An arginine stood near the middle of the site on this target, a DUF6966 domain-containing protein from Mycobacterium sp. 852002-51163_SCH5372311. It belonged to a largely helical surface, with a cluster of aspartates at one end and alanines and a tyrosine toward the other. The binder was a 113-residue nanobody, numbered here sequentially along its chain, as is the target. Every structure and every effect on binding described below was computed, not measured.

Target sequence: MINAMQTDGTGRDRDVEVPPDLLSALNALIERLPAIDVGTGWTDGERWAARLTASRRRIARGDPYGVNDLLAAFGGMGSFSDLYLDDDLDGLRSRVAAIAYETARRLGIQA

Starting binder: QVQLQESGGGLVQAGGSLRLSCAASGNTFSGNDYGWYRQAPGKEREFVAAISRRGNATYADSVKGRFTISRDNAKNTVYLQMNSLKPEDTAVYYCASLNYGYWGQGTQVTVSS

Predicted structure:
């Protein structure tokens, strides 16, 4: 079990193992979400980008429950999983979920 | 709830091919996303491939171009076609539901040189 530690991320070894692939995929997803709103009059992309950004901030600060917070977006009716995305973004969403579930399992916090 | 059962593992020579199956039982197969993962002895479990409910696939860089994930909603089954196998592909392979975190028991793949 990896214990969370207070660090500012200044090049020290991290005690909380967060895969670089998770953060990279999550960043890519967040950056592209607002574009789905263009021409629709809806704000779903912006709203979900903000929601996932909150989870990303917790993960980046070494909060192991940040991954659990991220996973909460993927469950249930009306969740992020139900939002229509084009094929490329849909695949990226599945990649984020897959890495997040494995990360949660490794950290011992999966529901 | 979902039960997942992997099959199709075995011993195969380097350069060979193998097709893994993951049979899902329970409700809502077509509404779920699925993934394949693997764990080699002494290593962390790692992501291999995922497929969305709409059939959109993504892959780990280490398997891209060699492995293909697919699904057959009529048979409630997810597949992993593994081509050009290498000794470093030796691992226990796991199927998982990405919406609910259910895991199969795994199937062993051993690639001999």

That arginine was the target's R95. In the starting model, the binder's CDR2 ran from it to the target's D87 and D90, framework residues Y37 and F47 covered the target's A98, and CDR3 reached the target's Y101. Each variant was built on the best design so far, called the reference, and compared with it. All edits are to the binder.

The first variant was G31V/R54S/N56S. G31, in CDR1, had no consistent contact. In CDR2, R54 formed a salt bridge with the target's D90, lay against Y84 and hydrogen-bonded to the L85 backbone, while N56 hydrogen-bonded to D87 and D90. Predicted affinity was sharply lowered, and the complex could not be modelled reliably. The short serines probably served the acidic patch poorly, though no single edit could be blamed.

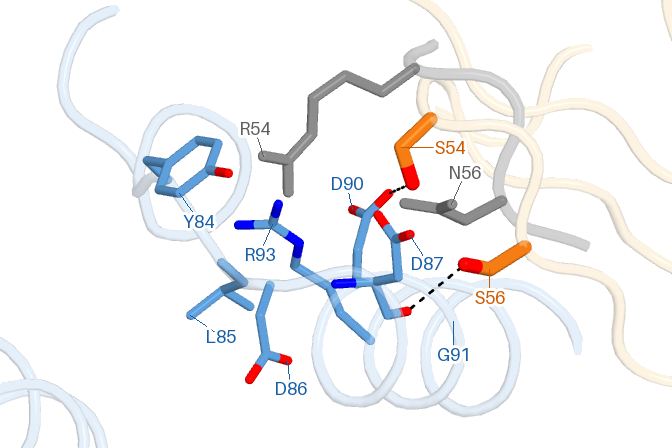
R54S and N56S near the target's Y84, D87 and D90, with old side chains in gray, new ones in orange and target residues in blue. Throughout, dashed lines are the polar contacts of just the one model drawn; the description keeps to bonds found in a majority of the models.

Next came D33T/T58E/G101W. D33 in CDR1 hydrogen-bonded to the target's S94, T58 in CDR2 did the same with R95, and G101 in CDR3 only grazed the target's Y101. The computed verdict was greatly reduced binding. No dependable arrangement emerged, so whether glutamate could pair with R95 remained unknown.

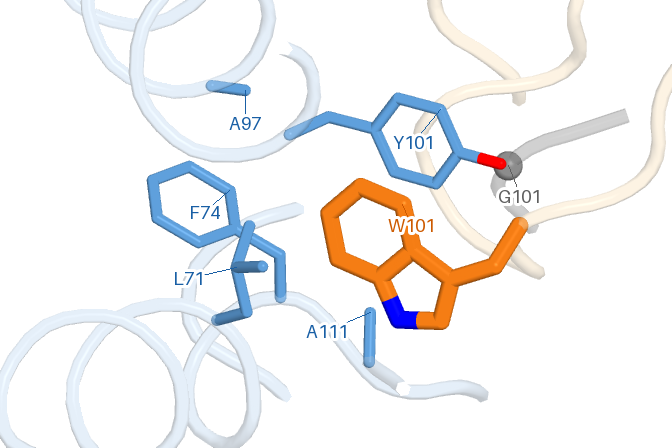
G101W with the target's F74, A97 and Y101.

N56Q/Y59I/L98I altered N56, the partner of the target's D87 and D90, along with CDR2's Y59, whose backbone bonded to R95. L98, in CDR3, rested on the target's A98 and bonded through its backbone to Y101. The variant was predicted to be a badly impaired binder, with no clear placement. Glutamine's extra length may have misplaced the amide, but the edits were not separated.

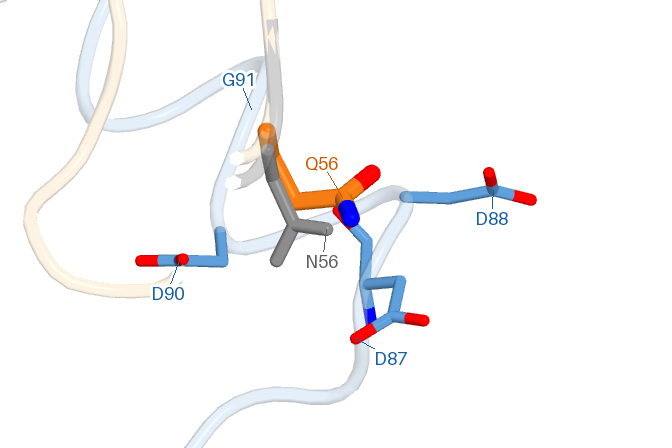
N56Q with the target's D87 and D90.

N56Y changed only the asparagine that bridged the target's D87 and D90. For predicted binding it was strongly detrimental, leaving the binder's position uncertain. A large ring presumably could not stand in for a compact amide donating hydrogen bonds to neighbouring carboxylates.

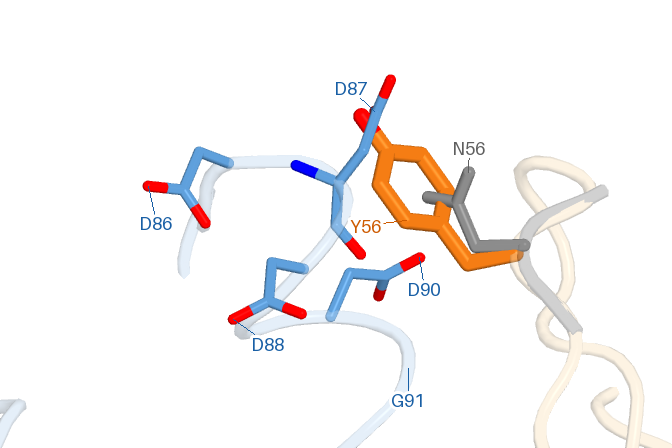
N56Y, drawn on the reference pose, with the target's D87 and D90.

T58L replaced the threonine that lay against the target's R95 and hydrogen-bonded to it. It yielded a far looser binder in the prediction, without a trustworthy model of the complex. Leucine has no polar group to offer an arginine, which was a likely cause.

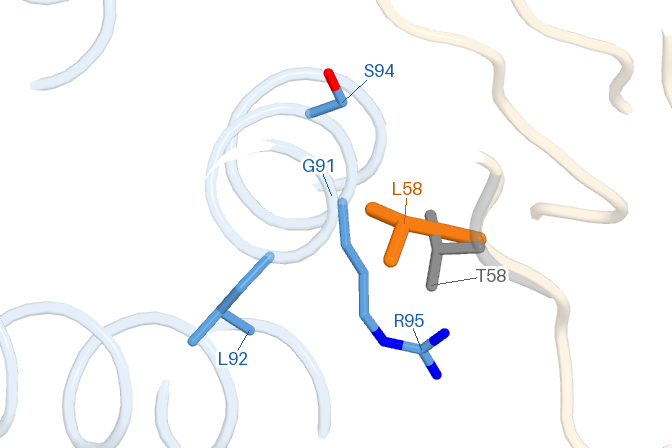
T58L, drawn on the reference pose, with the target's G91, L92 and R95.

D33T was then tried alone, at the aspartate bonded to the target's S94. Computed binding was much weakened, and no reliable pose was found. Threonine removes a charge and adds a branch near the backbone, so the cause need not have been that hydrogen bond. This edit might by itself have accounted for the result of D33T/T58E/G101W.

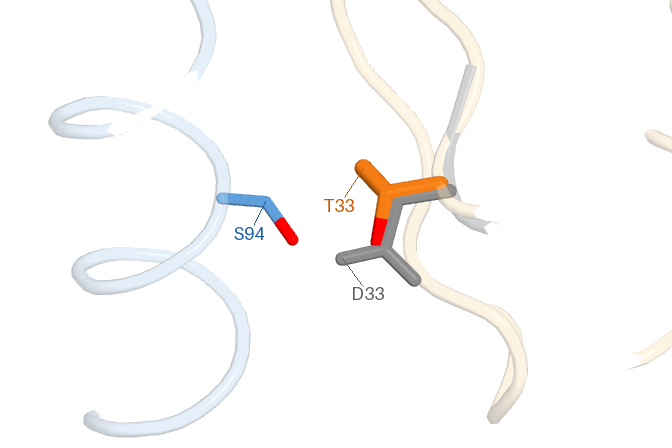
D33T, drawn on the reference pose, with the target's S94.

Consider S52N/R54N, in CDR2, where S52 hydrogen-bonded to the target's D90 and R54 paired with the same carboxylate. Expected affinity fell steeply, and the binder had no well-defined place on the target. Asparagine lacks arginine's charge and reach, and it may also have crowded the space that serine had filled.

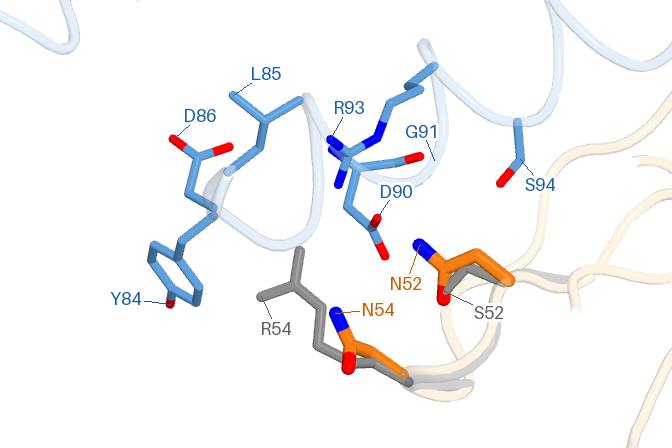
S52N and R54N, drawn on the reference pose, with the target's Y84, D90 and R93.

R54T/L98R exchanged the arginine at the target's D90 and the leucine on its A98. The predicted verdict was severely reduced binding, with no credible complex. Either losing the salt bridge or pressing a charge onto the target's alanine could have been responsible.

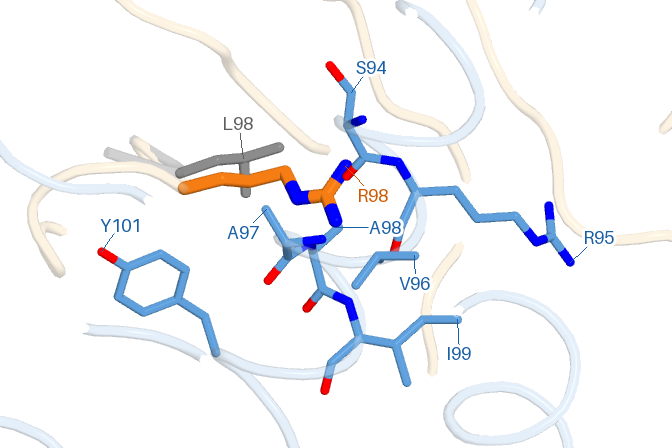
L98R, drawn on the reference pose, with the target's A97, A98 and Y101.

N99S/G101R lay in CDR3, where N99 bonded through its backbone to the target's Y101 and G101 scarcely reached that tyrosine. The variant was predicted to be a greatly improved binder and became the reference. S99 kept no regular contact, but the binder's R101 now lay against the target's Y101 and made a backbone hydrogen bond to it. Framework W103 also packed and hydrogen-bonded there, while L98 lost its backbone bond. The loop seemed to have resettled around the tyrosine, although neither edit could be credited alone.

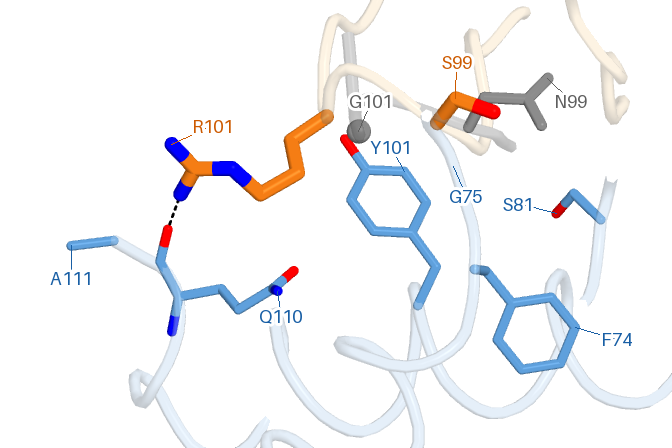
N99S and G101R with the target's Y101, Q110 and A111.

D33L/N56K/R101W replaced the binder's partners for the target's S94, for D87 and D90, and for Y101, respectively. It was highly detrimental to modelled binding and gave no dependable pose. Lysine's charge might seem suited to aspartates, but any benefit was hidden among the other changes.

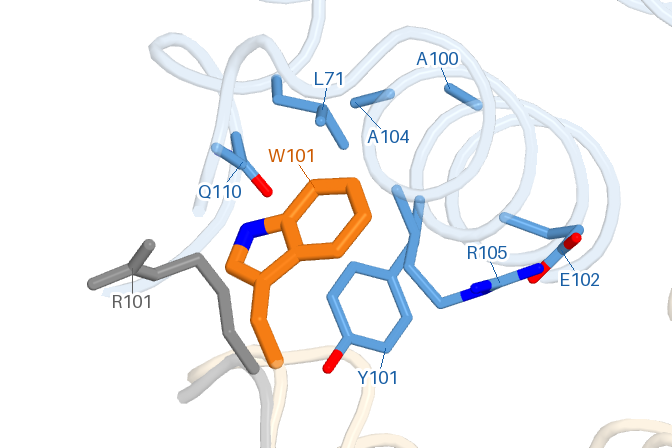
R101W, drawn on the reference pose, with the target's Y101, E102 and R105.

N56S, now on its own, shortened the side chain that touched and hydrogen-bonded to the target's D87 and D90. It yielded a much looser predicted binder. S56 still bonded to D90 but no longer reached D87. The binder's R54 lost both its salt bridge to D87 and its bond to the L85 backbone, bonding to the backbone of the target's L83 instead, and D33 lost its bond to S94. Asparagine therefore appeared to hold this part of CDR2 in register.

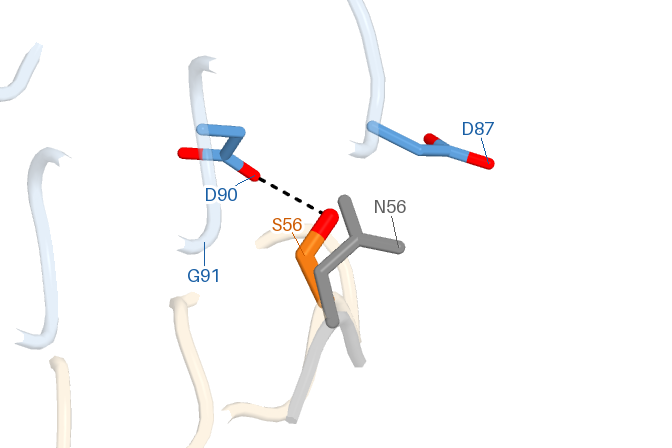
N56S with the target's D87, D90 and G91.

T58D returned to the threonine hydrogen-bonded to the target's R95. Computed binding improved, and the edit was carried forward. D58 stayed against R95 and formed a salt bridge with it. Elsewhere, the binder's E44 paired with the target's R106, and its A50 packed on S94. A short acidic side chain probably complemented the arginine better than a neutral hydroxyl had.

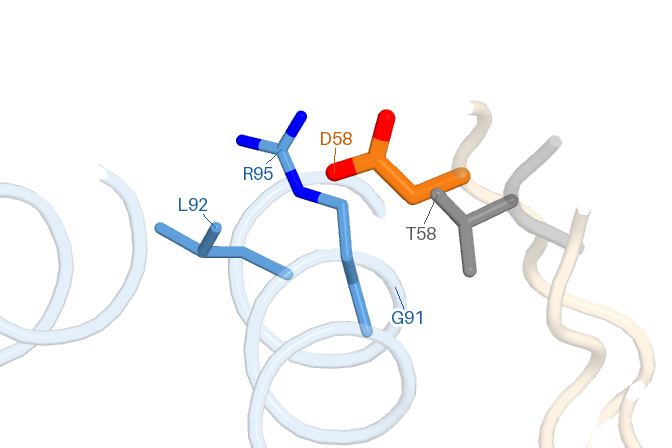
T58D with the target's G91, L92 and R95.

Consider L98I, at the leucine resting on the target's A98. Predicted affinity was neither appreciably raised nor lowered, so the reference stood. I98 spread across the target's A97, A98 and Y101, and the binder's D61 gained a salt bridge to R95. However, the binder's R101, Y102 and W103 lost hydrogen bonds to the target's Y101, so gains and losses may have cancelled.

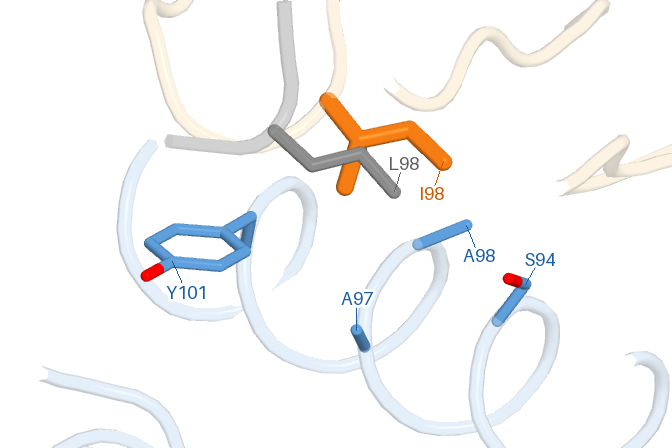
L98I with the target's A97, A98 and Y101.

R54S/D58F/R101G replaced R54, paired with the target's D87 and D90, and D58, paired with R95. It also replaced the binder's R101, which lay against the target's Y101, Q110 and A111. The computed verdict was drastically reduced binding. The binder adopted a different pose, with F58 against target residues including V16, P64, Y65 and L107, S54 just brushing G108, and G101 without a lasting contact. These new hydrophobic contacts apparently could not make up for the charged pairs given up.

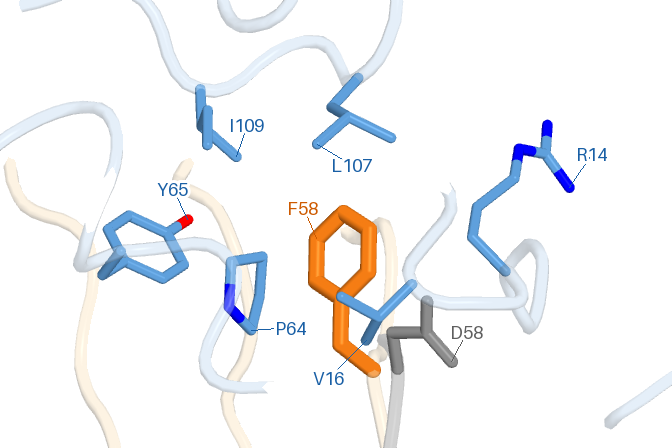
D58F with the target's V16, P64, Y65 and L107, the reference being laid onto the variant's pose.

G31V/L98I/Y100N combined edits at G31 and at CDR3's Y100, neither in regular contact with the target, with one at L98, which sat on A98. The variant was predicted to be an improved binder and became the reference. V31 still made no consistent contact. I98 covered the target's S94, A97, A98 and Y101, while N100 lay against Y101 and hydrogen-bonded to its backbone. The binder's S99 also met that tyrosine, and D61 paired with R95.

Some contacts disappeared: the binder's D33 no longer bonded to S94, E44 lost its salt bridge, and R101 lost its backbone bond. Since L98I alone had been neutral, the new contacts at position 100 were a plausible source of the gain, but that edit was never isolated.

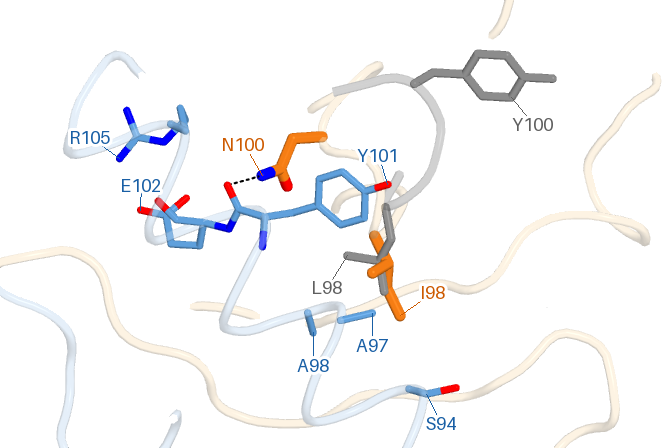
L98I and Y100N with the target's S94, A97, A98 and Y101.

I98L/N100Q changed the isoleucine spanning the target's S94 to Y101 and the asparagine bonded to the Y101 backbone. For predicted binding it was essentially neutral and was not kept. L98 touched only S94 and A98, whereas the longer Q100 lay along the target's Y101, E102 and R105 and hydrogen-bonded to E102. Either the changes offset each other or both positions tolerated close relatives.

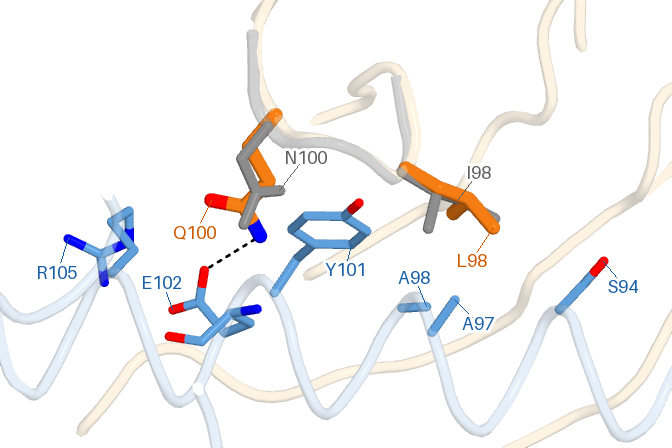
I98L and N100Q with the target's A98, Y101, E102 and R105.

D58Y/I98V replaced the aspartate that paired with the target's R95 and touched G91 and L92, together with the isoleucine over A97 and A98. It yielded a far looser binder by computation, with no reliable placement. A ring in place of the salt bridge was the likelier cause, given the result of T58L, though the smaller valine may have contributed.

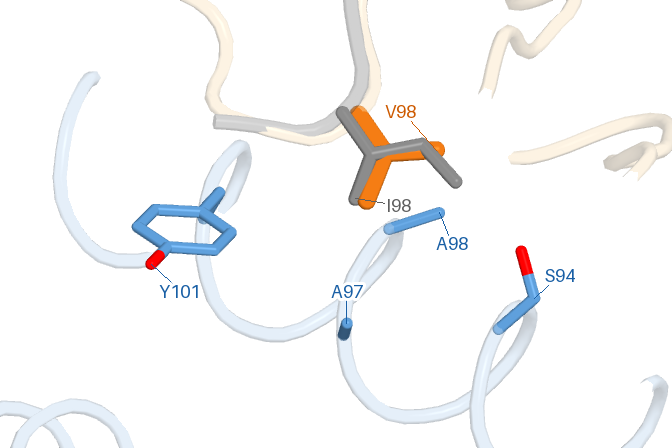
I98V with the target's S94, A97, A98 and Y101.

Y59F removed the hydroxyl from a tyrosine that bonded to the target's R95 through its backbone. Predicted binding was about unchanged, and the reference was retained. F59 made the same bond, as expected for a contact that does not use the side chain.

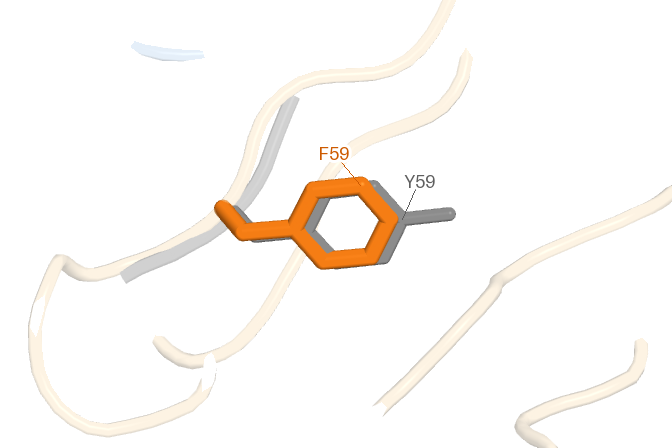
Y59F, with no target residue near enough to be drawn.

The best design overall carried G31V/T58D/L98I/N99S/Y100N/G101R. It had a confidently modelled interface and was predicted to bind far better than the starting nanobody.

Final binder: QVQLQESGGGLVQAGGSLRLSCAASGNTFSVNDYGWYRQAPGKEREFVAAISRRGNADYADSVKGRFTISRDNAKNTVYLQMNSLKPEDTAVYYCASISNRYWGQGTQVTVSS

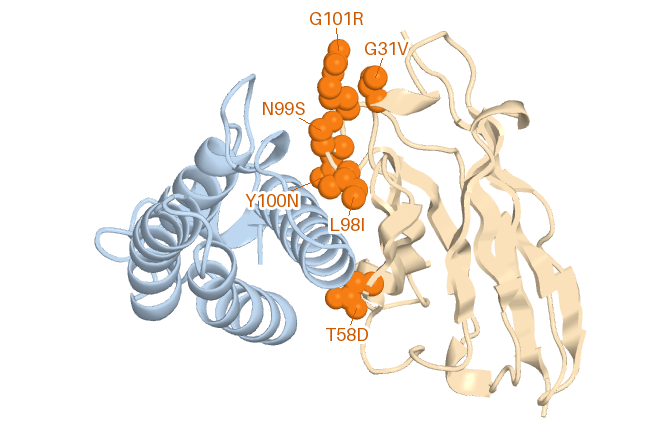
The whole final complex, with the target in pale blue, the binder in pale orange and the side chains that differ from the start as orange spheres.

At the target's D87 and D90, the predictions favored keeping the binder's S52, R54 and N56: a small hydroxyl, a long cation and a compact amide. The evidence was firmest for N56, where both smaller and larger replacements were costly on their own. At the target's R95 they favored aspartate at position 58, supported by D61 and the backbone of residue 59, which could be tyrosine or phenylalanine.

Over the target's A98, the favored surface was hydrophobic, with Y37, F47 and either isoleucine or leucine at position 98. Around the target's Y101, the predictions favored a CDR3 with serine at 99, an amide side chain at 100 and arginine at 101. These arrived in combinations, and the binder's R101 was no longer among the final contacts, so their separate roles remained uncertain.

The predictions argued against bulky or hydrophobic residues at position 58, any of the tested substitutes for N56, and probably removing the charge at 54. They also favored leaving D33 alone, which the contacts did not explain, since the final design did without its hydrogen bond.